Nanobody replacements against a bacterial DUF3768 domain-containing protein

The target is a DUF3768 domain-containing protein from bacteria: MDAIMNDVKVQRIALLNDAFRKSGFGVVLTCGVQSVHDLQVLLKAVREFNSFDENNDPYGERDFGRINWFGDKVFWKIDYYNRSMDAWEDPLSPNCQRVLTVMLADEY

The starting nanobody, numbered sequentially along its chain: EVQLVESGGGLVQPGRSLTLSCAASGFTISDYWMGWYRQAPGKQRELVAAILKDSTKYADSVKGRFTISRDNAKNSIYLQMNSLRPEDTALYYCAASDIYSDLMYWGQGTQVTVSS

Co-folded model of the target and the binder:
Amino acid sequence: MDAIMNDVKVQRIALLNDAFRKSGFGVVLTCGVQSVHDLQVLLKAVREFNSFDENNDPYGERDFGRINWFGDKVFWKIDYYNRSMDAWEDPLSPNCQRVLTVMLADEY
Amino acid sequence: EVQLVESGGGLVQPGRSLTLSCAASGFTISDYWMGWYRQAPGKQRELVAAILKDSTKYADSVKGRFTISRDNAKNSIYLQMNSLRPEDTALYYCAASDIYSDLMYWGQGTQVTVSS
Repeated sequence: MDAIMNDVKVQRIALLNDAFRKSGFGVVLTCGVQSVHDLQVLLKAVREFNSFDENNDPYGERDFGRINWFGDKVFWKIDYYNRSMDAWEDPLSPNCQRVLTVMLADEY
Repeated sequence: EVQLVESGGGLVQPGRSLTLSCAASGFTISDYWMGWYRQAPGKQRELVAAILKDSTKYADSVKGRFTISRDNAKNSIYLQMNSLRPEDTALYYCAASDIYSDLMYWGQGTQVTVSS
């Protein structure tokens, strides 16, 4: 019973994370990633990212991914902040502010 | 099994054109980084052109002369080489990489020789 409710929660988190990432809003770019080849096409690839499995997304939240982009190892991740942007917030809270960060692997 | 098969190399005079082809099997090229490398005798293998999604990249020495293209229906990439020069003489390799892993696949290469 509790495992079923946990699965429902994880599925809801993943749907919110997918919607947020696909929106293209709330994206933070690190200094390194701004120098990559065709940054705008990379950002489109991040929005369209769908390569999740148990190895790279073991908890099913769809909140992290990596892309080898013309020789650069790129990571993206979603973090959950409260409205003040100073602490973690529950990803199901109506007060959660999501931030998508796109970065080089050596900036992670 | 992944395979990359290059074709279209040959002997041509300077100023002429060639088109190289690379047919891929064992995967669908749409999510793969695909590229052409070349290696001249005594030199290191160098990237000539690459394509990934809507983005292309060229070595400076070939910009304006070479064009990479993709045909998803034939699962193939091409390299149109115009205004060929003797320094373009090399063994040309097709390469592919799944952008979600570290694996790189290589073809056997096709020889391009530009000589009078």

All structures and binding effects here are model predictions, and experiments might show something different.

What does I99N, in the binder's CDR3 loop, do?

Prediction: The mutant is expected to bind far worse than the starting design. Ile99 rests against target Ile67 and shares a backbone hydrogen bond with target Asn68. With asparagine, no reliable pose emerges, perhaps because a polar amide suits this greasy spot poorly.

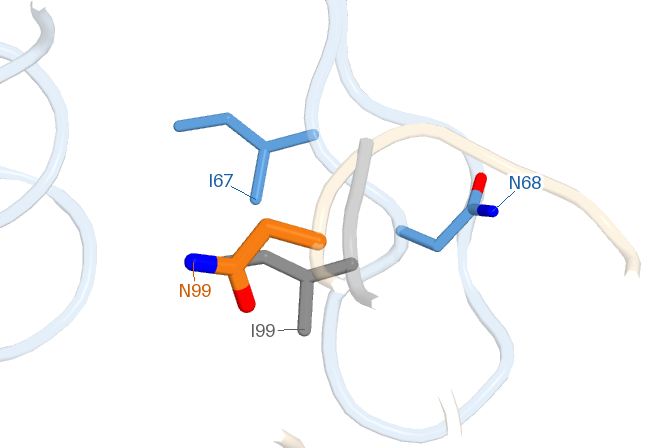
I99N overlaid on the earlier pose, with the old side chain gray, the new one orange, and target Ile67 and Asn68 blue. Dashes in these pictures mark polar contacts in a single prediction; the text goes by what most predictions agree on, which may be fewer bonds.

How does D54K, in CDR2, fare?

Prediction: Modelled binding is far worse, and the mutant cannot be placed with confidence. Binder Asp54 forms a salt bridge with target Lys44, so reversing its charge probably turns attraction into repulsion.

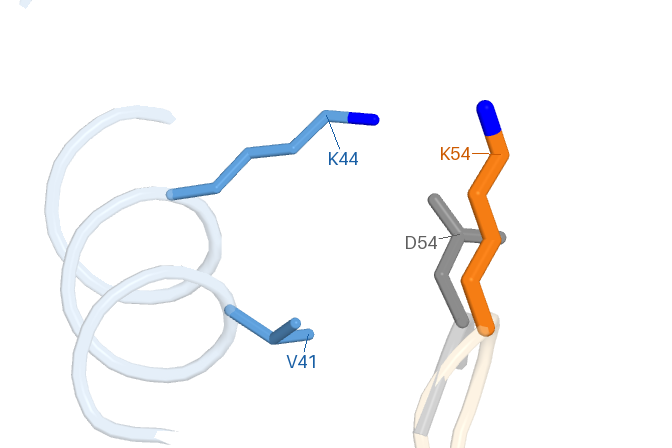
D54K overlaid on the earlier pose, with target Val41 and Lys44.

What happens with I99R in CDR3?

Prediction: This mutant is also predicted to bind far worse than the start, with no dependable pose. Arginine brings a bulky, charged group where isoleucine meets target Ile67, which again suggests a site that prefers a nonpolar side chain.

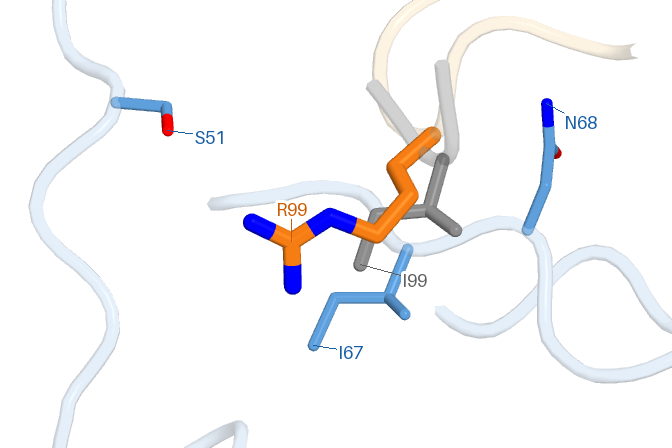
I99R with target Ser51, Ile67 and Asn68.

What follows from K57G in CDR2?

Prediction: Computed binding is far worse, so the starting design remains the running best. Binder Lys57 lies against target His37 and Phe70. Glycine removes that side chain and may loosen the backbone, either of which could explain why no convincing pose is found.

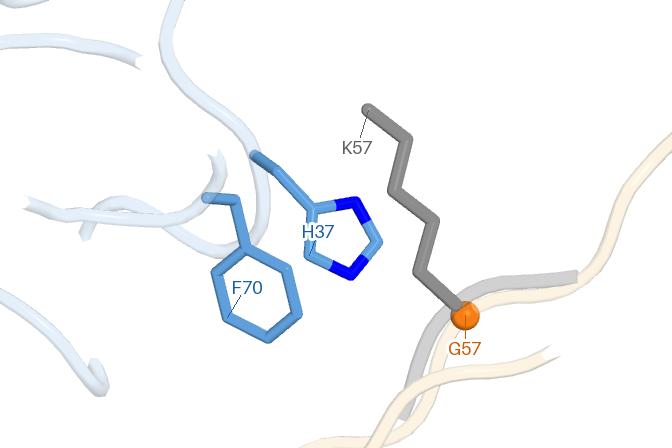
K57G overlaid on the earlier pose, with target His37 and Phe70.

What does W33E, in CDR1, change?

Prediction: The mutant is predicted to bind far better and becomes the running best. Trp33 simply leans on target Phe70, whereas Glu33 keeps that contact and adds a hydrogen bond to the Phe70 backbone. The backbone of binder Asp98 also gains a hydrogen bond to target Asn68. A slimmer side chain that can accept a hydrogen bond plausibly seats the binder better.

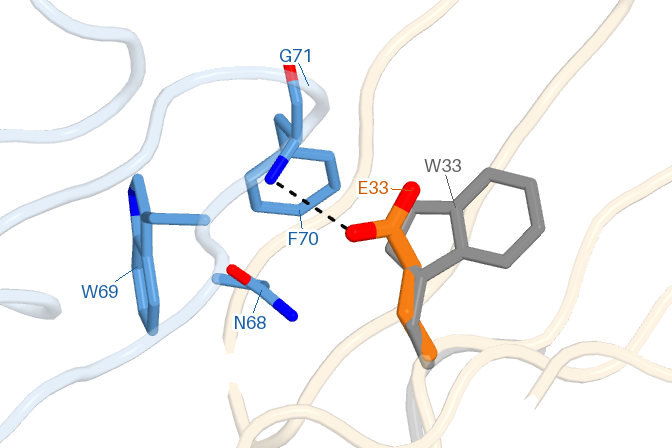
W33E with target Asn68, Trp69, Phe70 and Gly71.

With Glu33 carried forward, how does K57D fare?

Prediction: It is expected to bind worse than the running best. Asp57 touches target His37 and Phe70 just as lysine does, so the contacts leave the loss unexplained. Its shorter reach or negative charge may be responsible.

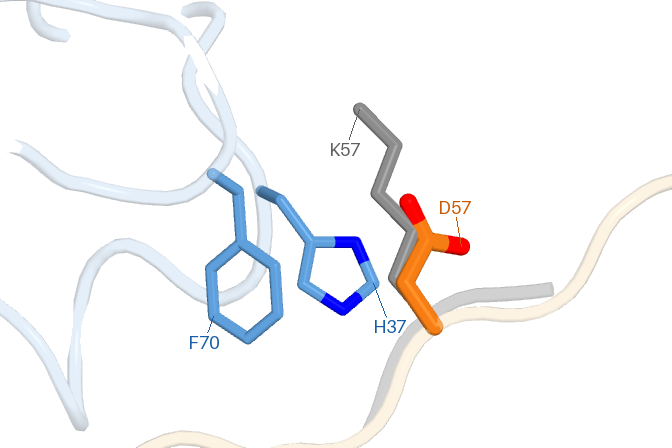
K57D with target His37 and Phe70.

What about K57L at the same position?

Prediction: Modelled binding is worse, although leucine also keeps the contacts with target His37 and Phe70. Since glycine, aspartate and leucine all fall short, lysine's length, its positive charge or both seem to matter. Lys57 stays.

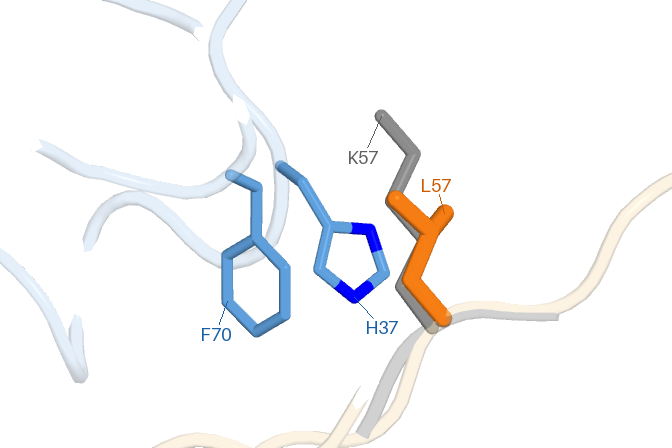
K57L with target His37 and Phe70.

What is the effect of A50H in CDR2?

Prediction: This replacement is predicted to worsen binding. Alanine and histidine both touch target Phe70, but the mutant loses the hydrogen bond from the binder's Asp98 backbone to target Asn68. The larger ring may nudge the partners out of alignment where a methyl group fits comfortably.

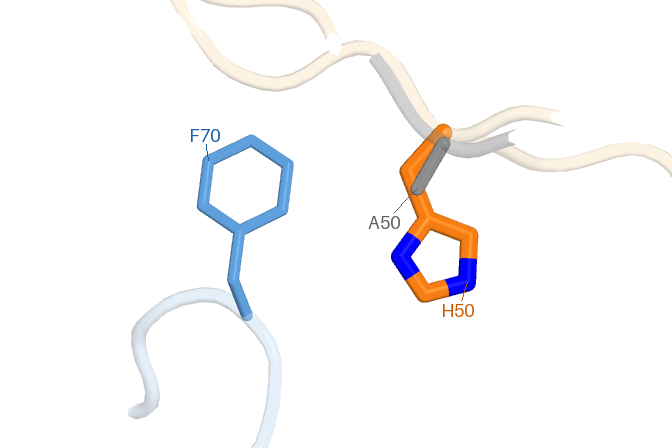
A50H with target Phe70.

How does D98T, in CDR3, compare?

Prediction: Computed binding is about the same, and Asp98 stays. Thr98 gives up the bond to target Asn68 and has no lasting target contact. Binder Asp54 also loses its salt bridge, and binder Ser55 its packing against target Asp38 and Val41. New contacts may compensate: binder Leu47 meets target Phe70, binder Lys57 hydrogen-bonds to that residue's backbone, and binder Ile99 reaches target Trp69.

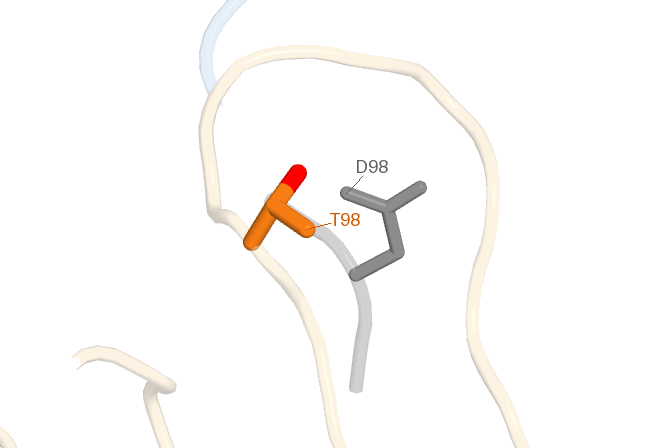
D98T, with no target residue near enough to be drawn.

What does I99V do in CDR3?

Prediction: Expected binding is essentially unchanged, so valine is not adopted. In the running best, Ile99 holds its backbone hydrogen bond with target Asn68 but no longer packs steadily against target Ile67. Val99 keeps the bond and touches Ile67, so a smaller nonpolar side chain appears acceptable without offering an advantage.

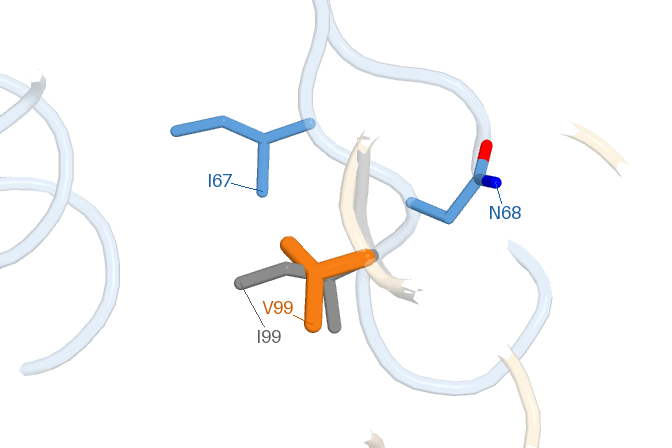
I99V with target Ile67 and Asn68.

What comes of S55R in CDR2?

Prediction: The mutant is predicted to bind worse. Ser55 hydrogen-bonds to target His37 and Asp38 and nestles against Asp38, Val41 and Phe70. Arginine makes a salt bridge with Asp38 and still touches Val41, but loses His37 and Phe70.

Elsewhere, binder Asp54 loses its salt bridge and binder Asp98 its hydrogen bond. Contacts gained from binder Leu47 and Lys57 to target Phe70, and from binder Ser97 to target Asn68, apparently do not cover the cost. A new salt bridge can be a poor trade if a large side chain disturbs its neighbours.

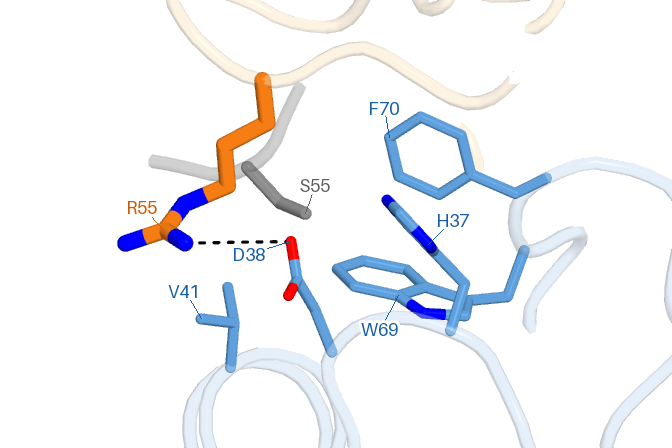
S55R with target His37, Asp38, Val41, Trp69 and Phe70.

How does I99M fare in CDR3?

Prediction: This mutant is predicted to bind better, and Met99 joins Glu33 in the running best. Methionine retains the backbone hydrogen bond with target Asn68 and adds packing against both target Ile67 and Trp69. Its flexible, unbranched chain probably reaches across this hydrophobic patch more fully than isoleucine or valine, without the polarity of asparagine or arginine.

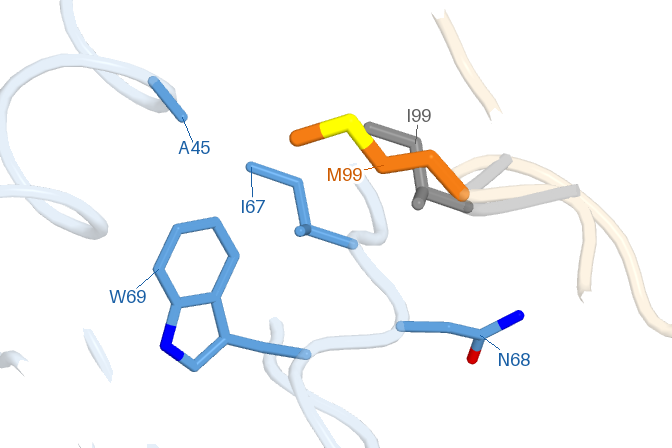
I99M with target Ala45, Ile67, Asn68 and Trp69.

With Glu33 and Met99 in place, what does Y100F do in CDR3?

Prediction: Modelled binding stays about level, and Tyr100 is retained. Either ring lies against target Phe49, Ser51 and Ile67, suggesting that tyrosine's hydroxyl contributes little.

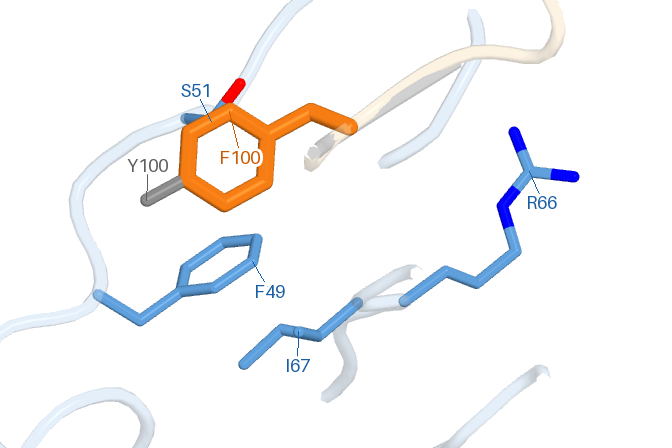
Y100F with target Phe49, Ser51, Arg66 and Ile67.

What happens with M99L?

Prediction: Binding is expected to be worse than with methionine. Leu99 keeps the backbone bond with target Asn68 but loses touch with Ile67 and Trp69, while binder Lys53 picks up a contact with target Ala45. Leucine is also hydrophobic, so shape and reach seem to count here too.

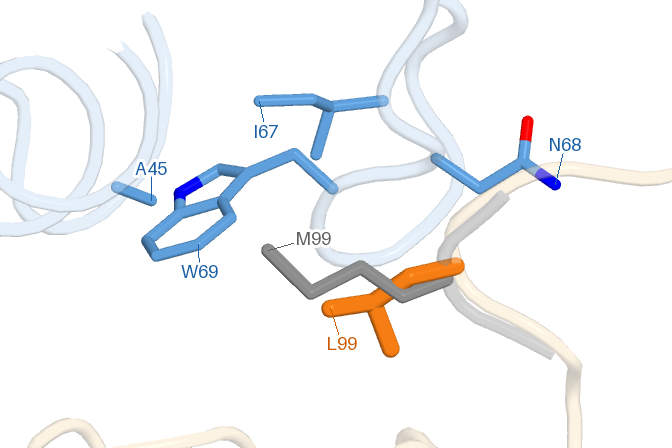
M99L with target Ala45, Ile67, Asn68 and Trp69.

What does L52Q, in CDR2, change?

Prediction: The mutant is predicted to bind about as well as the running best, which keeps Leu52. Glutamine preserves the packing against target Trp69 and Phe70 and adds hydrogen bonds to the target backbone at Asn68 and Phe70. Binder Lys53 and Ser55 gain contact with Trp69, but binder Met99 loses target Ile67. That loss, or the cost of burying an amide, may cancel the gains.

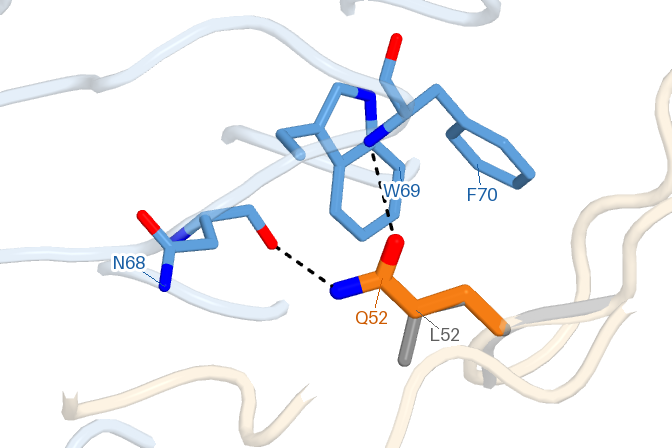
L52Q with target Asn68, Trp69 and Phe70.

How does K53L, also in CDR2, compare?

Prediction: Computed binding is much the same, so Lys53 stays. Lysine only grazes target Val41 and Trp69, whereas leucine settles against Trp69. The added contact seems to be worth little at this position.

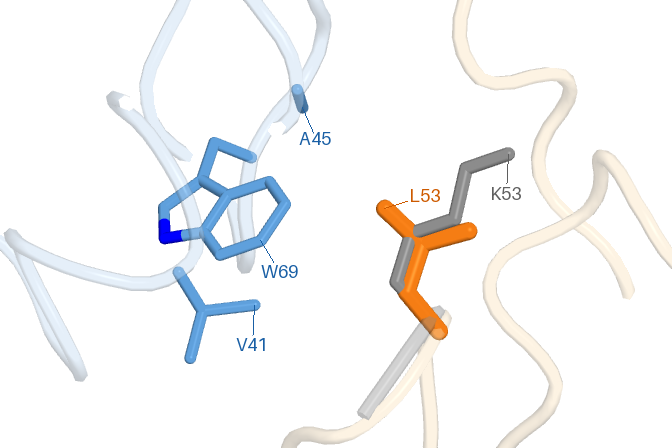
K53L with target Val41, Ala45 and Trp69.

What is the effect of S55T?

Prediction: No clear change in binding is expected, and Ser55 is kept. Threonine preserves the hydrogen bonds to target His37 and Asp38 and all of serine's packing, and also touches target Trp69. Set beside the arginine result, this suggests that a small hydroxyl-bearing side chain suits the site.

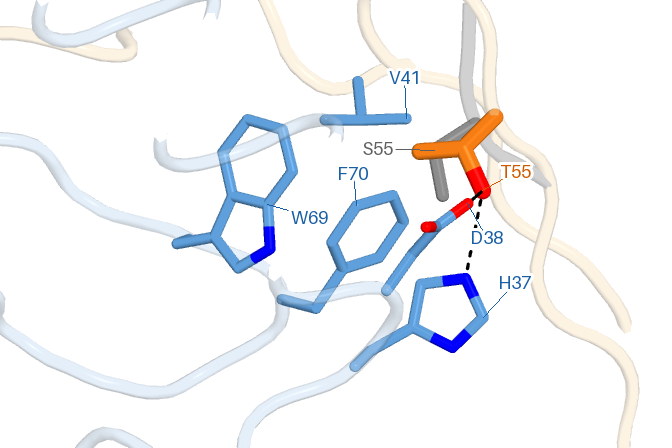
S55T with target His37, Asp38, Val41, Trp69 and Phe70.

The best design overall carries W33E and I99M, has a confidently modelled interface, and is predicted to bind far better than the start: EVQLVESGGGLVQPGRSLTLSCAASGFTISDYEMGWYRQAPGKQRELVAAILKDSTKYADSVKGRFTISRDNAKNSIYLQMNSLRPEDTALYYCAASDMYSDLMYWGQGTQVTVSS

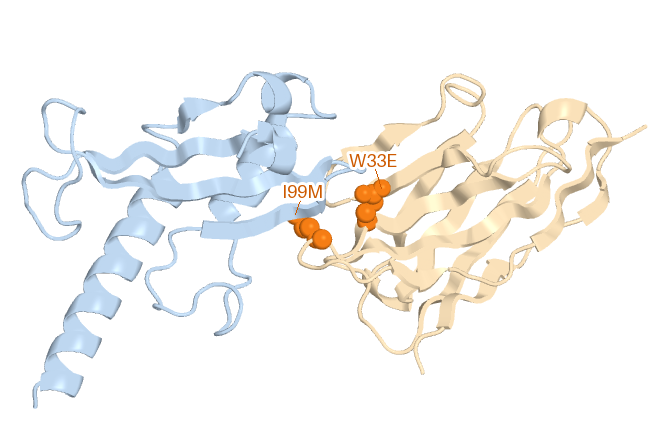
The whole final complex, with the target pale blue, the binder pale orange, and the side chains changed by W33E and I99M as orange spheres.

The predictions favor a binder that covers the target's Ile67 to Phe70 stretch with both nonpolar packing and hydrogen bonds. On the binder, that means glutamate over tryptophan at 33, bonding to the target's Phe70 backbone, and methionine at 99, spanning target Ile67 and Trp69 while the CDR3 backbone holds target Asn68. Tyrosine or phenylalanine serves at binder position 100. Binder Asp102 forms salt bridges with target Arg66 and Lys73, though no replacement tests its importance.

In CDR2, the predictions favor a small alanine at 50, an acidic residue at 54 facing target Lys44, serine or threonine at 55 for target His37 and Asp38, and lysine at 57. Binder positions 52, 53 and 98 tolerate the replacements tried, without benefit. The choices to avoid are asparagine, arginine or leucine in place of Met99, charge reversal at 54, histidine at 50, arginine at 55, and glycine, aspartate or leucine at 57.